# Fitting a minibinder to a DUF4286 surface

The site on this DUF4286 domain-containing protein, from an unclassified Prevotella, poses a problem of mixed chemistry. Nonpolar side chains on its strands lie between an acidic loop and a helical stretch rich in basic residues, so a binder must cover greasy surface while accommodating the charges around it. All structures and binding effects here are computed by a predictive model, not measured.

Target sequence: MILLNTSFHLDSVLRDEFLSWINDVYKPAISSSGNFSDFLFARILEEVGQGVDAYCFQCRSASESDAKDWRDNAGVKLMSSFARRFPERVVYFTTLMEIL

Starting minibinder, 79 residues: MTLNEVLEKAKALVKKARETSDDEDIRGWANGIEARVKFAEFIQQKVKEEGPTENTLQILAQLHAALQTDIPLLERMMQ

Backbone model:
């Protein structure tokens, strides 16, 4: 079982806009792909600094190759649009992990 | 490659992408890579000033792994 984990760190002033994007764009896009299940969106309580909010979005895939293919194709397009929508004071990074 | 080597490669690639392409997906991906580089440098500075924590070390490890995938993807998109 593969876990796709995306961490987001952002200036706290962007919280409402970011949460709207997560709900209106990100969740629909990743759930409609058919590659993933068991979606989790959470705020990370241990933050790197004052005024920096942290979040994690997780989902699972039964296939490492399907997860990589989504990440490298549809995922790149989705997150390129995210980077254009939030050009400053936001960062994300994605890690694939095997659930043991 | 070490994290510092990855960061330098990413910076050079982002510069090249911006100089050679007007494609919105290429520029968007390059912007994402640059944000990850800047964040890694921010965390490295916090580690230098305040010492490492489990959280900061985990973030640097995740950024290191992510950038090693992100860079070849940008290179492929630019071809």
């Amino acid at each position: 079982m593969i876990l796709l984990n995306t961490s987001f760190h952002l200036d706290s002033v962007l919280r409402d806009e970011f949460l709207s994007w997560i709900n209106d764009v990100y969740k629909p896009a990743i759930s409609s792909s058919g590659n993933f299940s068991d979606f989790l969106f959470a705020r990370i309580l241990e933050e790197v600094g004052q005024g920096v909010d942290a979040y994690c979005f997780q989902c699972r895939s039964a296939s490492e190759s399907d997860a990589k293919d989504w990440r490298d194709n549809a995922g790149v397009k989705l997150m390129s649009s995210f980077a254009r929508r939030f050009p400053e004071r936001v960062v994300y990074f994605t890690t694939l992990m095997e659930i043991l | 490659m070490t994290l510092n080597e990855v960061l330098e490669k990413a910076k050079a690639l982002v510069k090249k992408a911006r100089e050679t392409s007007d494609d919105e997906d290429i520029r968007g991906w390059a912007n994402g890579i640059e944000a990850r580089v800047k964040f890694a440098e921010f965390i490295q500075q916090k580690v230098k000033e305040e010492g490492p924590t489990e959280n900061t070390l985990q973030i640097l490890a995740q950024l290191h792994a992510a950038l090693q995938t992100d860079i070849p993807l940008l290179e492929r998109m630019m071809q």

The binder's helix 2 runs from target S80 and R84 across the strands to V48 in the loop. Helix 3 lies alongside, reaching target E46, F93, D72 and V76. Each round edits the incumbent, the best design so far.

## The strands and the acidic loop

Round 1 swaps A to M at position 35 and N to F at position 55. With this pair, predicted binding improves, and both swaps are carried forward. On helix 2, M35 rests against target V91, as alanine did. On helix 3, N55 reached only target E46, whereas F55 spreads over H9, I44, E46, E47 and V48. That broader cover is the likelier source of the gain, although neither swap is tested alone.

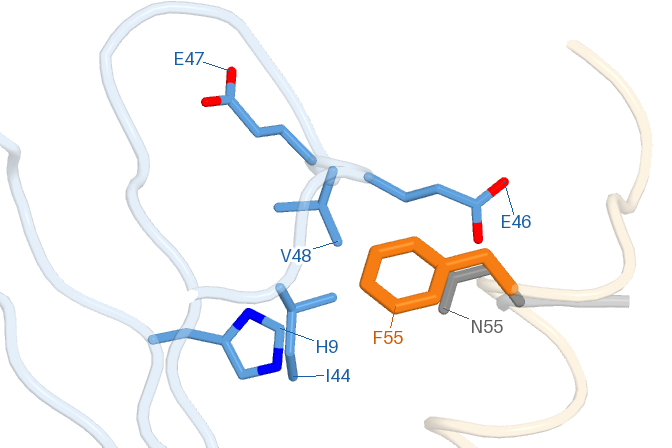
N to F at position 55 beside target H9, I44 and E46 to V48, with the old side chain gray, the new orange and target residues blue. Only one of the repeated predictions is pictured each time, with dashes for its possible hydrogen bonds; only those that persist from model to model count as bonds in the text.

## Helix 2 at the target helix, and neighbors on helix 3

Round 2 swaps G to A at position 28 and W to L at position 29. The model suggests that this leaves affinity far lower than before. A28 settles against target S80, but L29 gives up tryptophan's contacts with V76 and S80. Binder E24 and D25 also lose their backbone hydrogen bonds, suggesting that this stretch no longer seats properly.

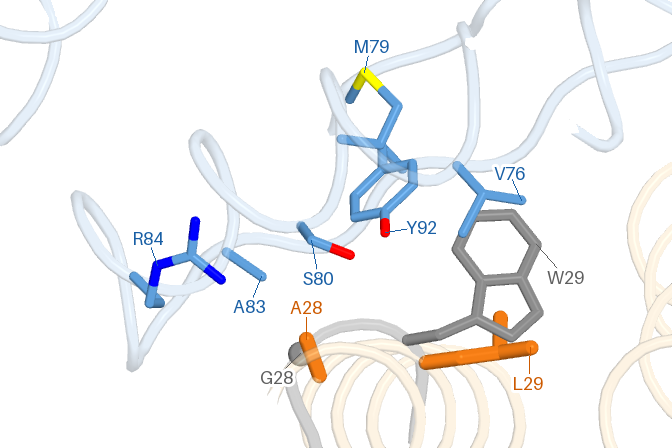
G to A at position 28 and W to L at position 29, near target V76, S80 and R84.

Round 3, D to S at position 25, registers a large drop in predicted affinity. Aspartate formed a salt bridge with target K77 and a backbone hydrogen bond to S80. Serine holds no lasting contact, and neighboring backbone bonds disappear too. The carboxylate probably helps position helix 2 on this basic surface.

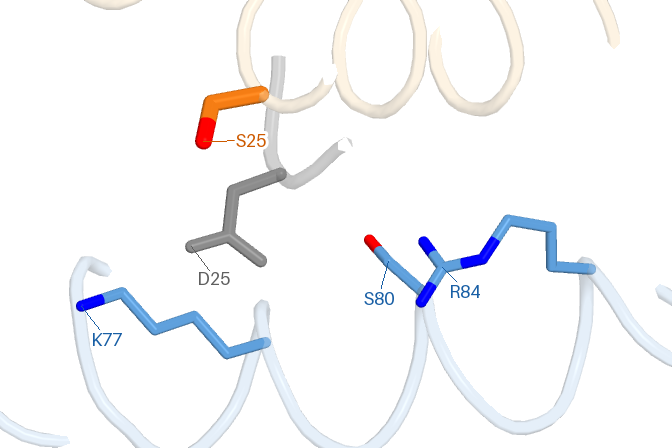
D to S at position 25, with target K77, S80 and R84.

Round 4 swaps E to W at position 24 and Q to I at position 62. With these, modelled binding weakens sharply. E24 had bonded through its backbone to target R84, and Q62 lay against F93. The variant cannot be placed reliably, so its contacts offer no explanation.

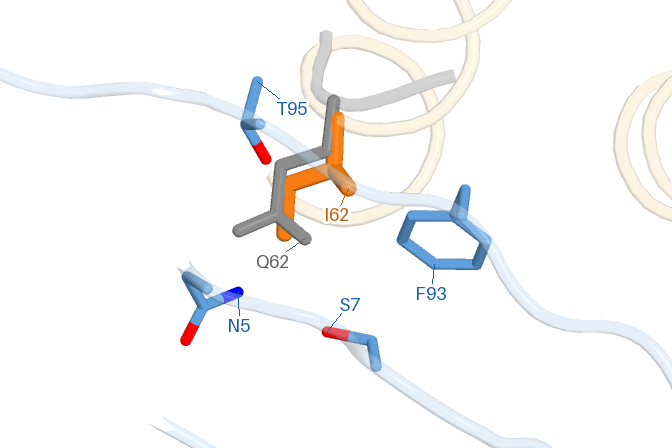
Q to I at position 62, overlaid on the incumbent's pose, near target N5, S7, F93 and T95.

Round 5 swaps W to F at position 29 and N to S at position 31. The model puts affinity higher than before, and this design becomes the incumbent. F29 preserves the contacts with target V76 and S80, while S31, like asparagine, only grazes A83. Binder E24 gains a backbone bond to target S80, though D25 loses its bridge to K77. A smaller ring may let the helix settle better, but either swap could contribute.

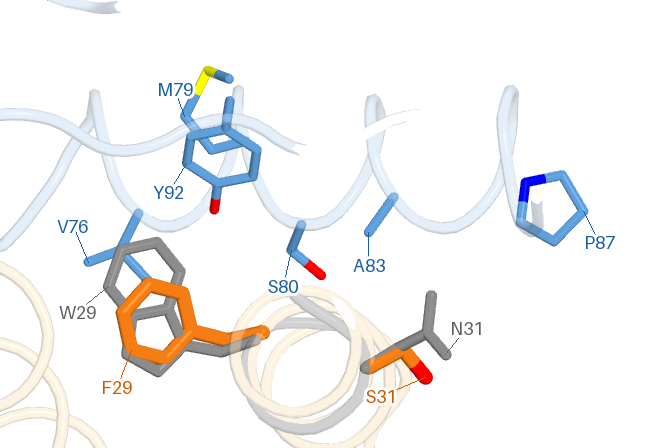
W to F at position 29 and N to S at position 31, near target V76, S80 and A83.

Round 6, E to W at position 24 with I to S at position 59, comes back with predicted affinity far down. Glutamate had a salt bridge to target R84 and backbone bonds to S80 and R84; tryptophan merely brushes R84. Serine drops I59's contact with target H9. A new hydrogen bond from binder Q62 to target S7 apparently cannot compensate.

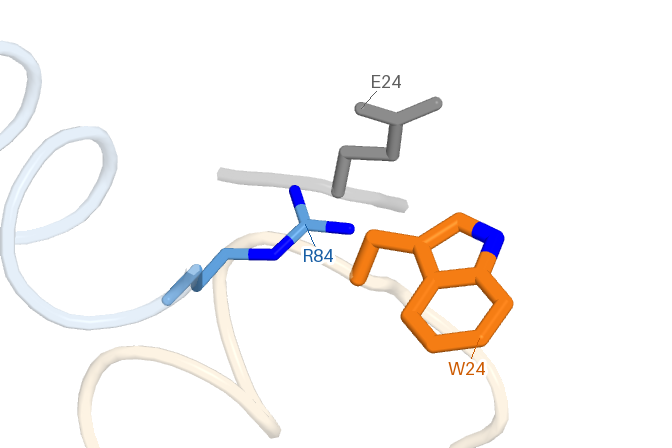
E to W at position 24, beside target R84.

Round 7 swaps D to N at position 25 and L to I at position 73. With both, predicted binding weakens greatly. N25 keeps the backbone bond to target S80, and I73 still touches D72 and V76, so the contacts do not explain the drop. Losing negative charge near target K77 and R84 is one possibility.

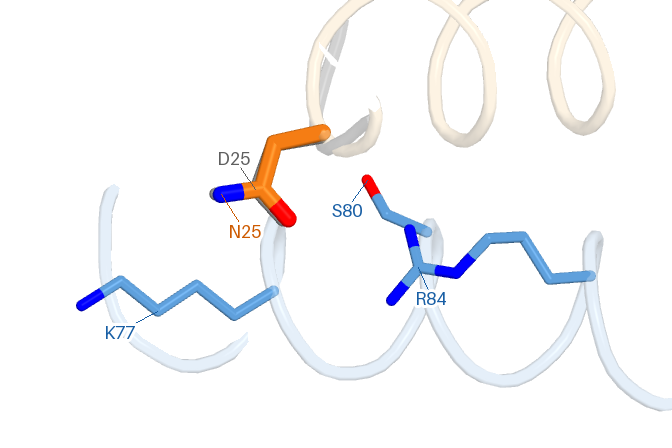
D to N at position 25, with target K77, S80 and R84.

Round 8 swaps D to Y at position 25 and L to F at position 63. The model suggests much lower affinity. D25 had bonded to target S80, and L63 rested on F93. The larger rings may not fit, but the variant's placement is too uncertain to tell.

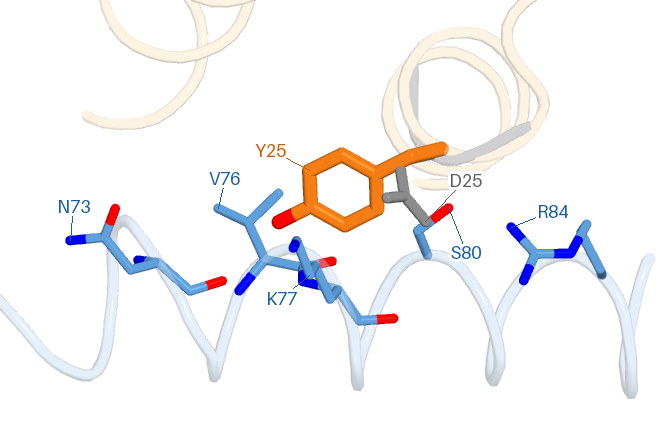
D to Y at position 25, overlaid on the incumbent's pose, near target V76, K77, S80 and R84.

## Along the length of helix 2

Round 9, E to I at position 24 with F to L at position 39, registers a fall in predicted affinity. I24 retains the backbone bonds but cannot form a salt bridge with target R84. F39 spanned target H9, V48, V91 and F93, whereas leucine reaches only H9 and V91. Binder R36 also loses some of its hold on target Y92. Lost charge and reduced reach may both matter.

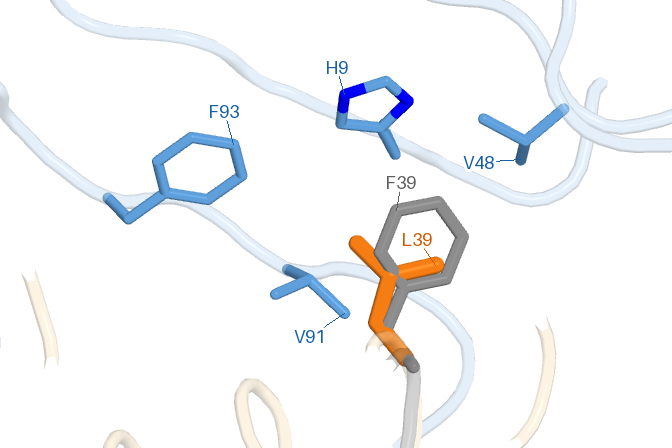
F to L at position 39, among target H9, V48, V91 and F93.

Round 10 swaps G to D at position 28. With this change, modelled binding weakens. Glycine scarcely met the target, while aspartate touches S80 and forms a salt bridge with R84. However, binder E24 and D25 lose their backbone bonds to the target helix. A side chain here seems to obstruct close approach, costing more than the new ion pair returns.

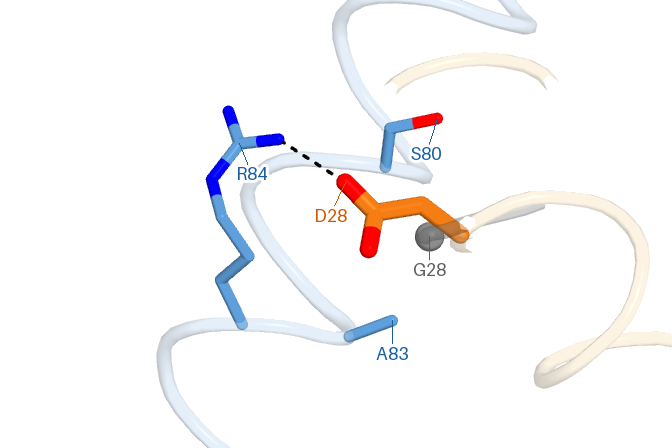
G to D at position 28, with target S80, A83 and R84.

Round 11 swaps F to L at position 29 and F to Y at position 42. The model places affinity below the incumbent's. Leucine loses the contact with target V76 and the bond to S80, and Y42 only skims target V48, where phenylalanine had packed. Binder D25 regains its bridge to target K77, but looser packing probably outweighs it.

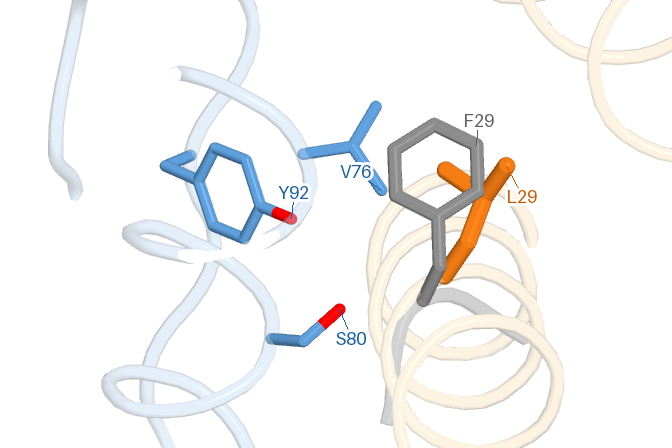
F to L at position 29, near target V76, S80 and Y92.

## The loop and the strand face

Round 12, D to Y at position 25 with F to M at position 55, returns a steep fall in predicted affinity. Y25 leans on target K77 instead of bonding to S80. M55 keeps target E46 and V48 but releases H9, I44 and E47, and binder I59 also leaves H9. A flexible chain seems to cover this patch less well than a ring, though the missing aspartate could account for much of the drop.

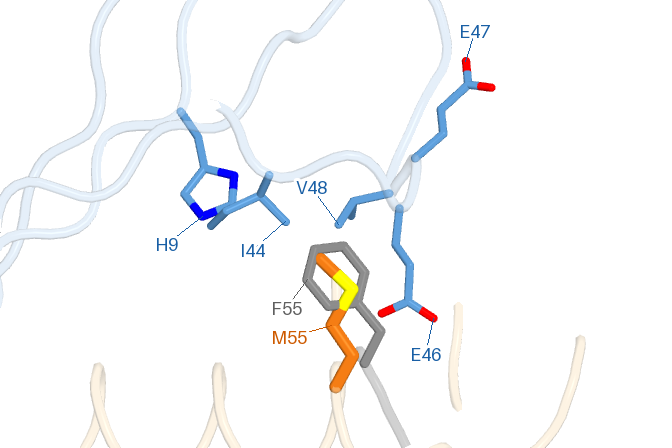
F to M at position 55, beside target H9, I44 and E46 to V48.

Round 13 swaps A to Y at position 66, on helix 3. With tyrosine there, predicted binding weakens. Alanine hardly reached target F93 and T94; tyrosine presses on both and on Y92. Meanwhile binder M35 loses target V91, so the added bulk may shift packing elsewhere.

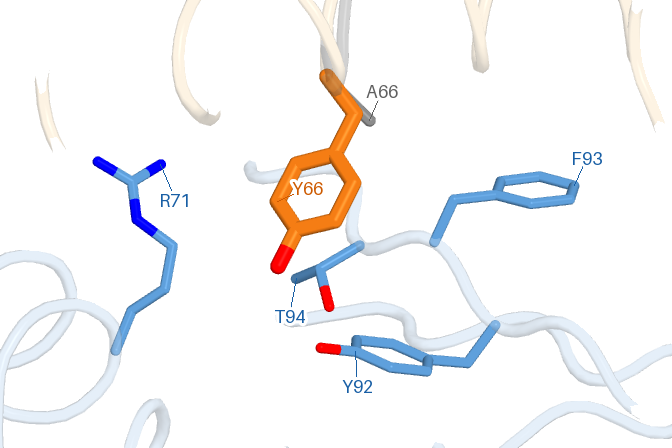
A to Y at position 66, with target R71, Y92, F93 and T94.

Round 14 swaps R to Q at position 36, on helix 2. The model suggests that this leaves affinity far higher, and the variant becomes the incumbent. Glutamine keeps the contact with target V91 and the hydrogen bond to the Y92 backbone, while shedding arginine's other contacts with Y92 and F93. Binder A66 now settles on target F93. Plausibly, a neutral amide satisfies the strand's backbone without the cost of burying a bulky, charged group.

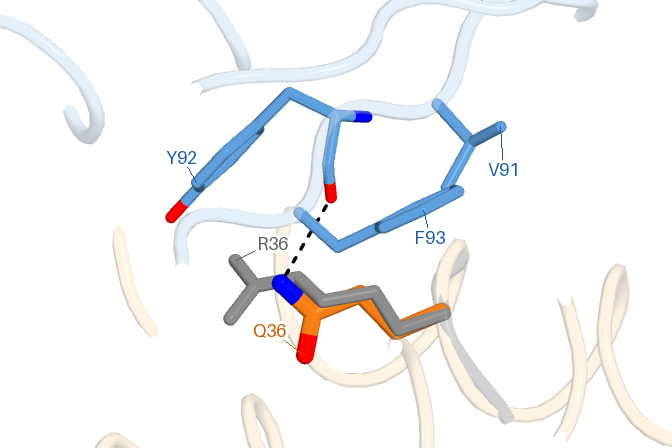
R to Q at position 36, against target V91, Y92 and F93.

Round 15, Q to S at position 36 with Q to E at position 62, comes back with predicted affinity down. Serine still bonds to the backbone of target Y92 but no longer reaches V91. E62 stays on target F93, placing a charge against a nonpolar ring, and binder F55 loses target H9. Either swap could be responsible.

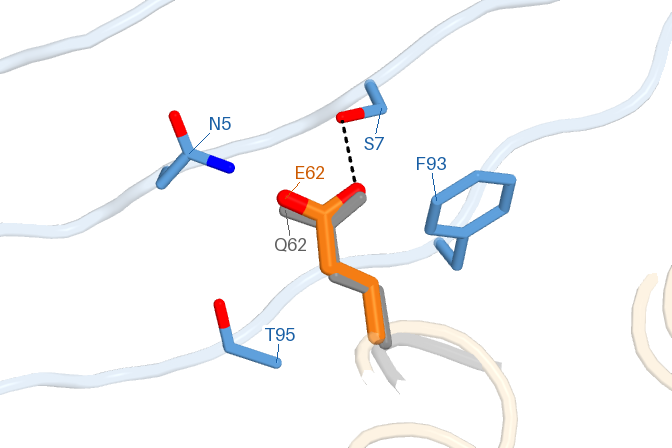
Q to E at position 62, near target N5, S7, F93 and T95.

## The contact around target S80

Round 16 swaps G to A at position 28 and F to L at position 29. With this pair, computed binding weakens severely. Alanine meets target S80 more closely than glycine did, while leucine loses V76 and the bond to S80. Binder D25 gains a bridge to target K77, but both it and E24 lose their backbone bonds, again suggesting crowding at position 28.

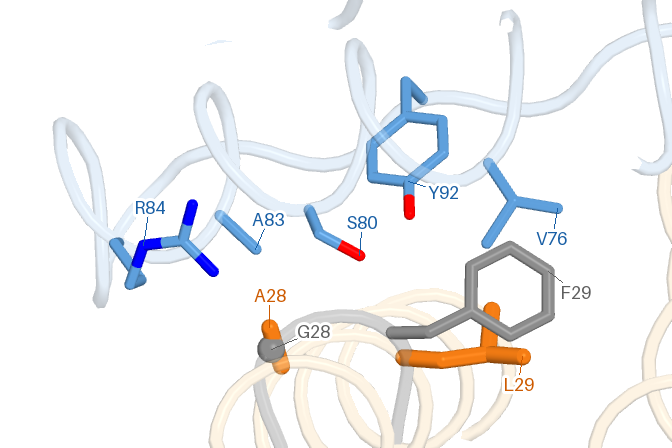
G to A at position 28 and F to L at position 29, near target V76, S80 and R84.

## The whole interface

The best design comes from round 14 and is predicted to bind far better than the start, with a confidently modelled interface. It carries W to F at position 29, N to S at 31, A to M at 35, R to Q at 36 and N to F at 55.

Final sequence: MTLNEVLEKAKALVKKARETSDDEDIRGFASGIEMQVKFAEFIQQKVKEEGPTEFTLQILAQLHAALQTDIPLLERMMQ

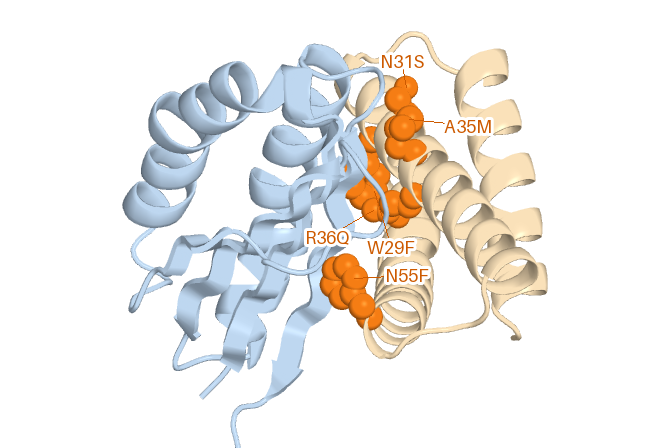
The final complex, with the target pale blue, the binder pale orange and side chains changed from the start as orange spheres.

Against the target's basic helix, the predictions favor acidic binder residues at 24 and 25, glycine at 28 and an aromatic ring at 29, with phenylalanine in the best design. Across the strands and loop, they favor neutral glutamine at 36, a small residue at 66 and phenylalanines at 39 and 55, supported by nonpolar M35, I59 and L63. The evidence is cleanest at 25, 28, 36 and 66, where swaps are tested alone; the other preferences are inferred from paired swaps.

The predictions disfavor removing the aspartate at 25, adding a side chain at 28, trading the rings for aliphatic chains, or placing arginine at 36 or tyrosine at 66. Extra contacts appear to be a poor bargain when they disturb the backbone hydrogen bonds and packing already in place.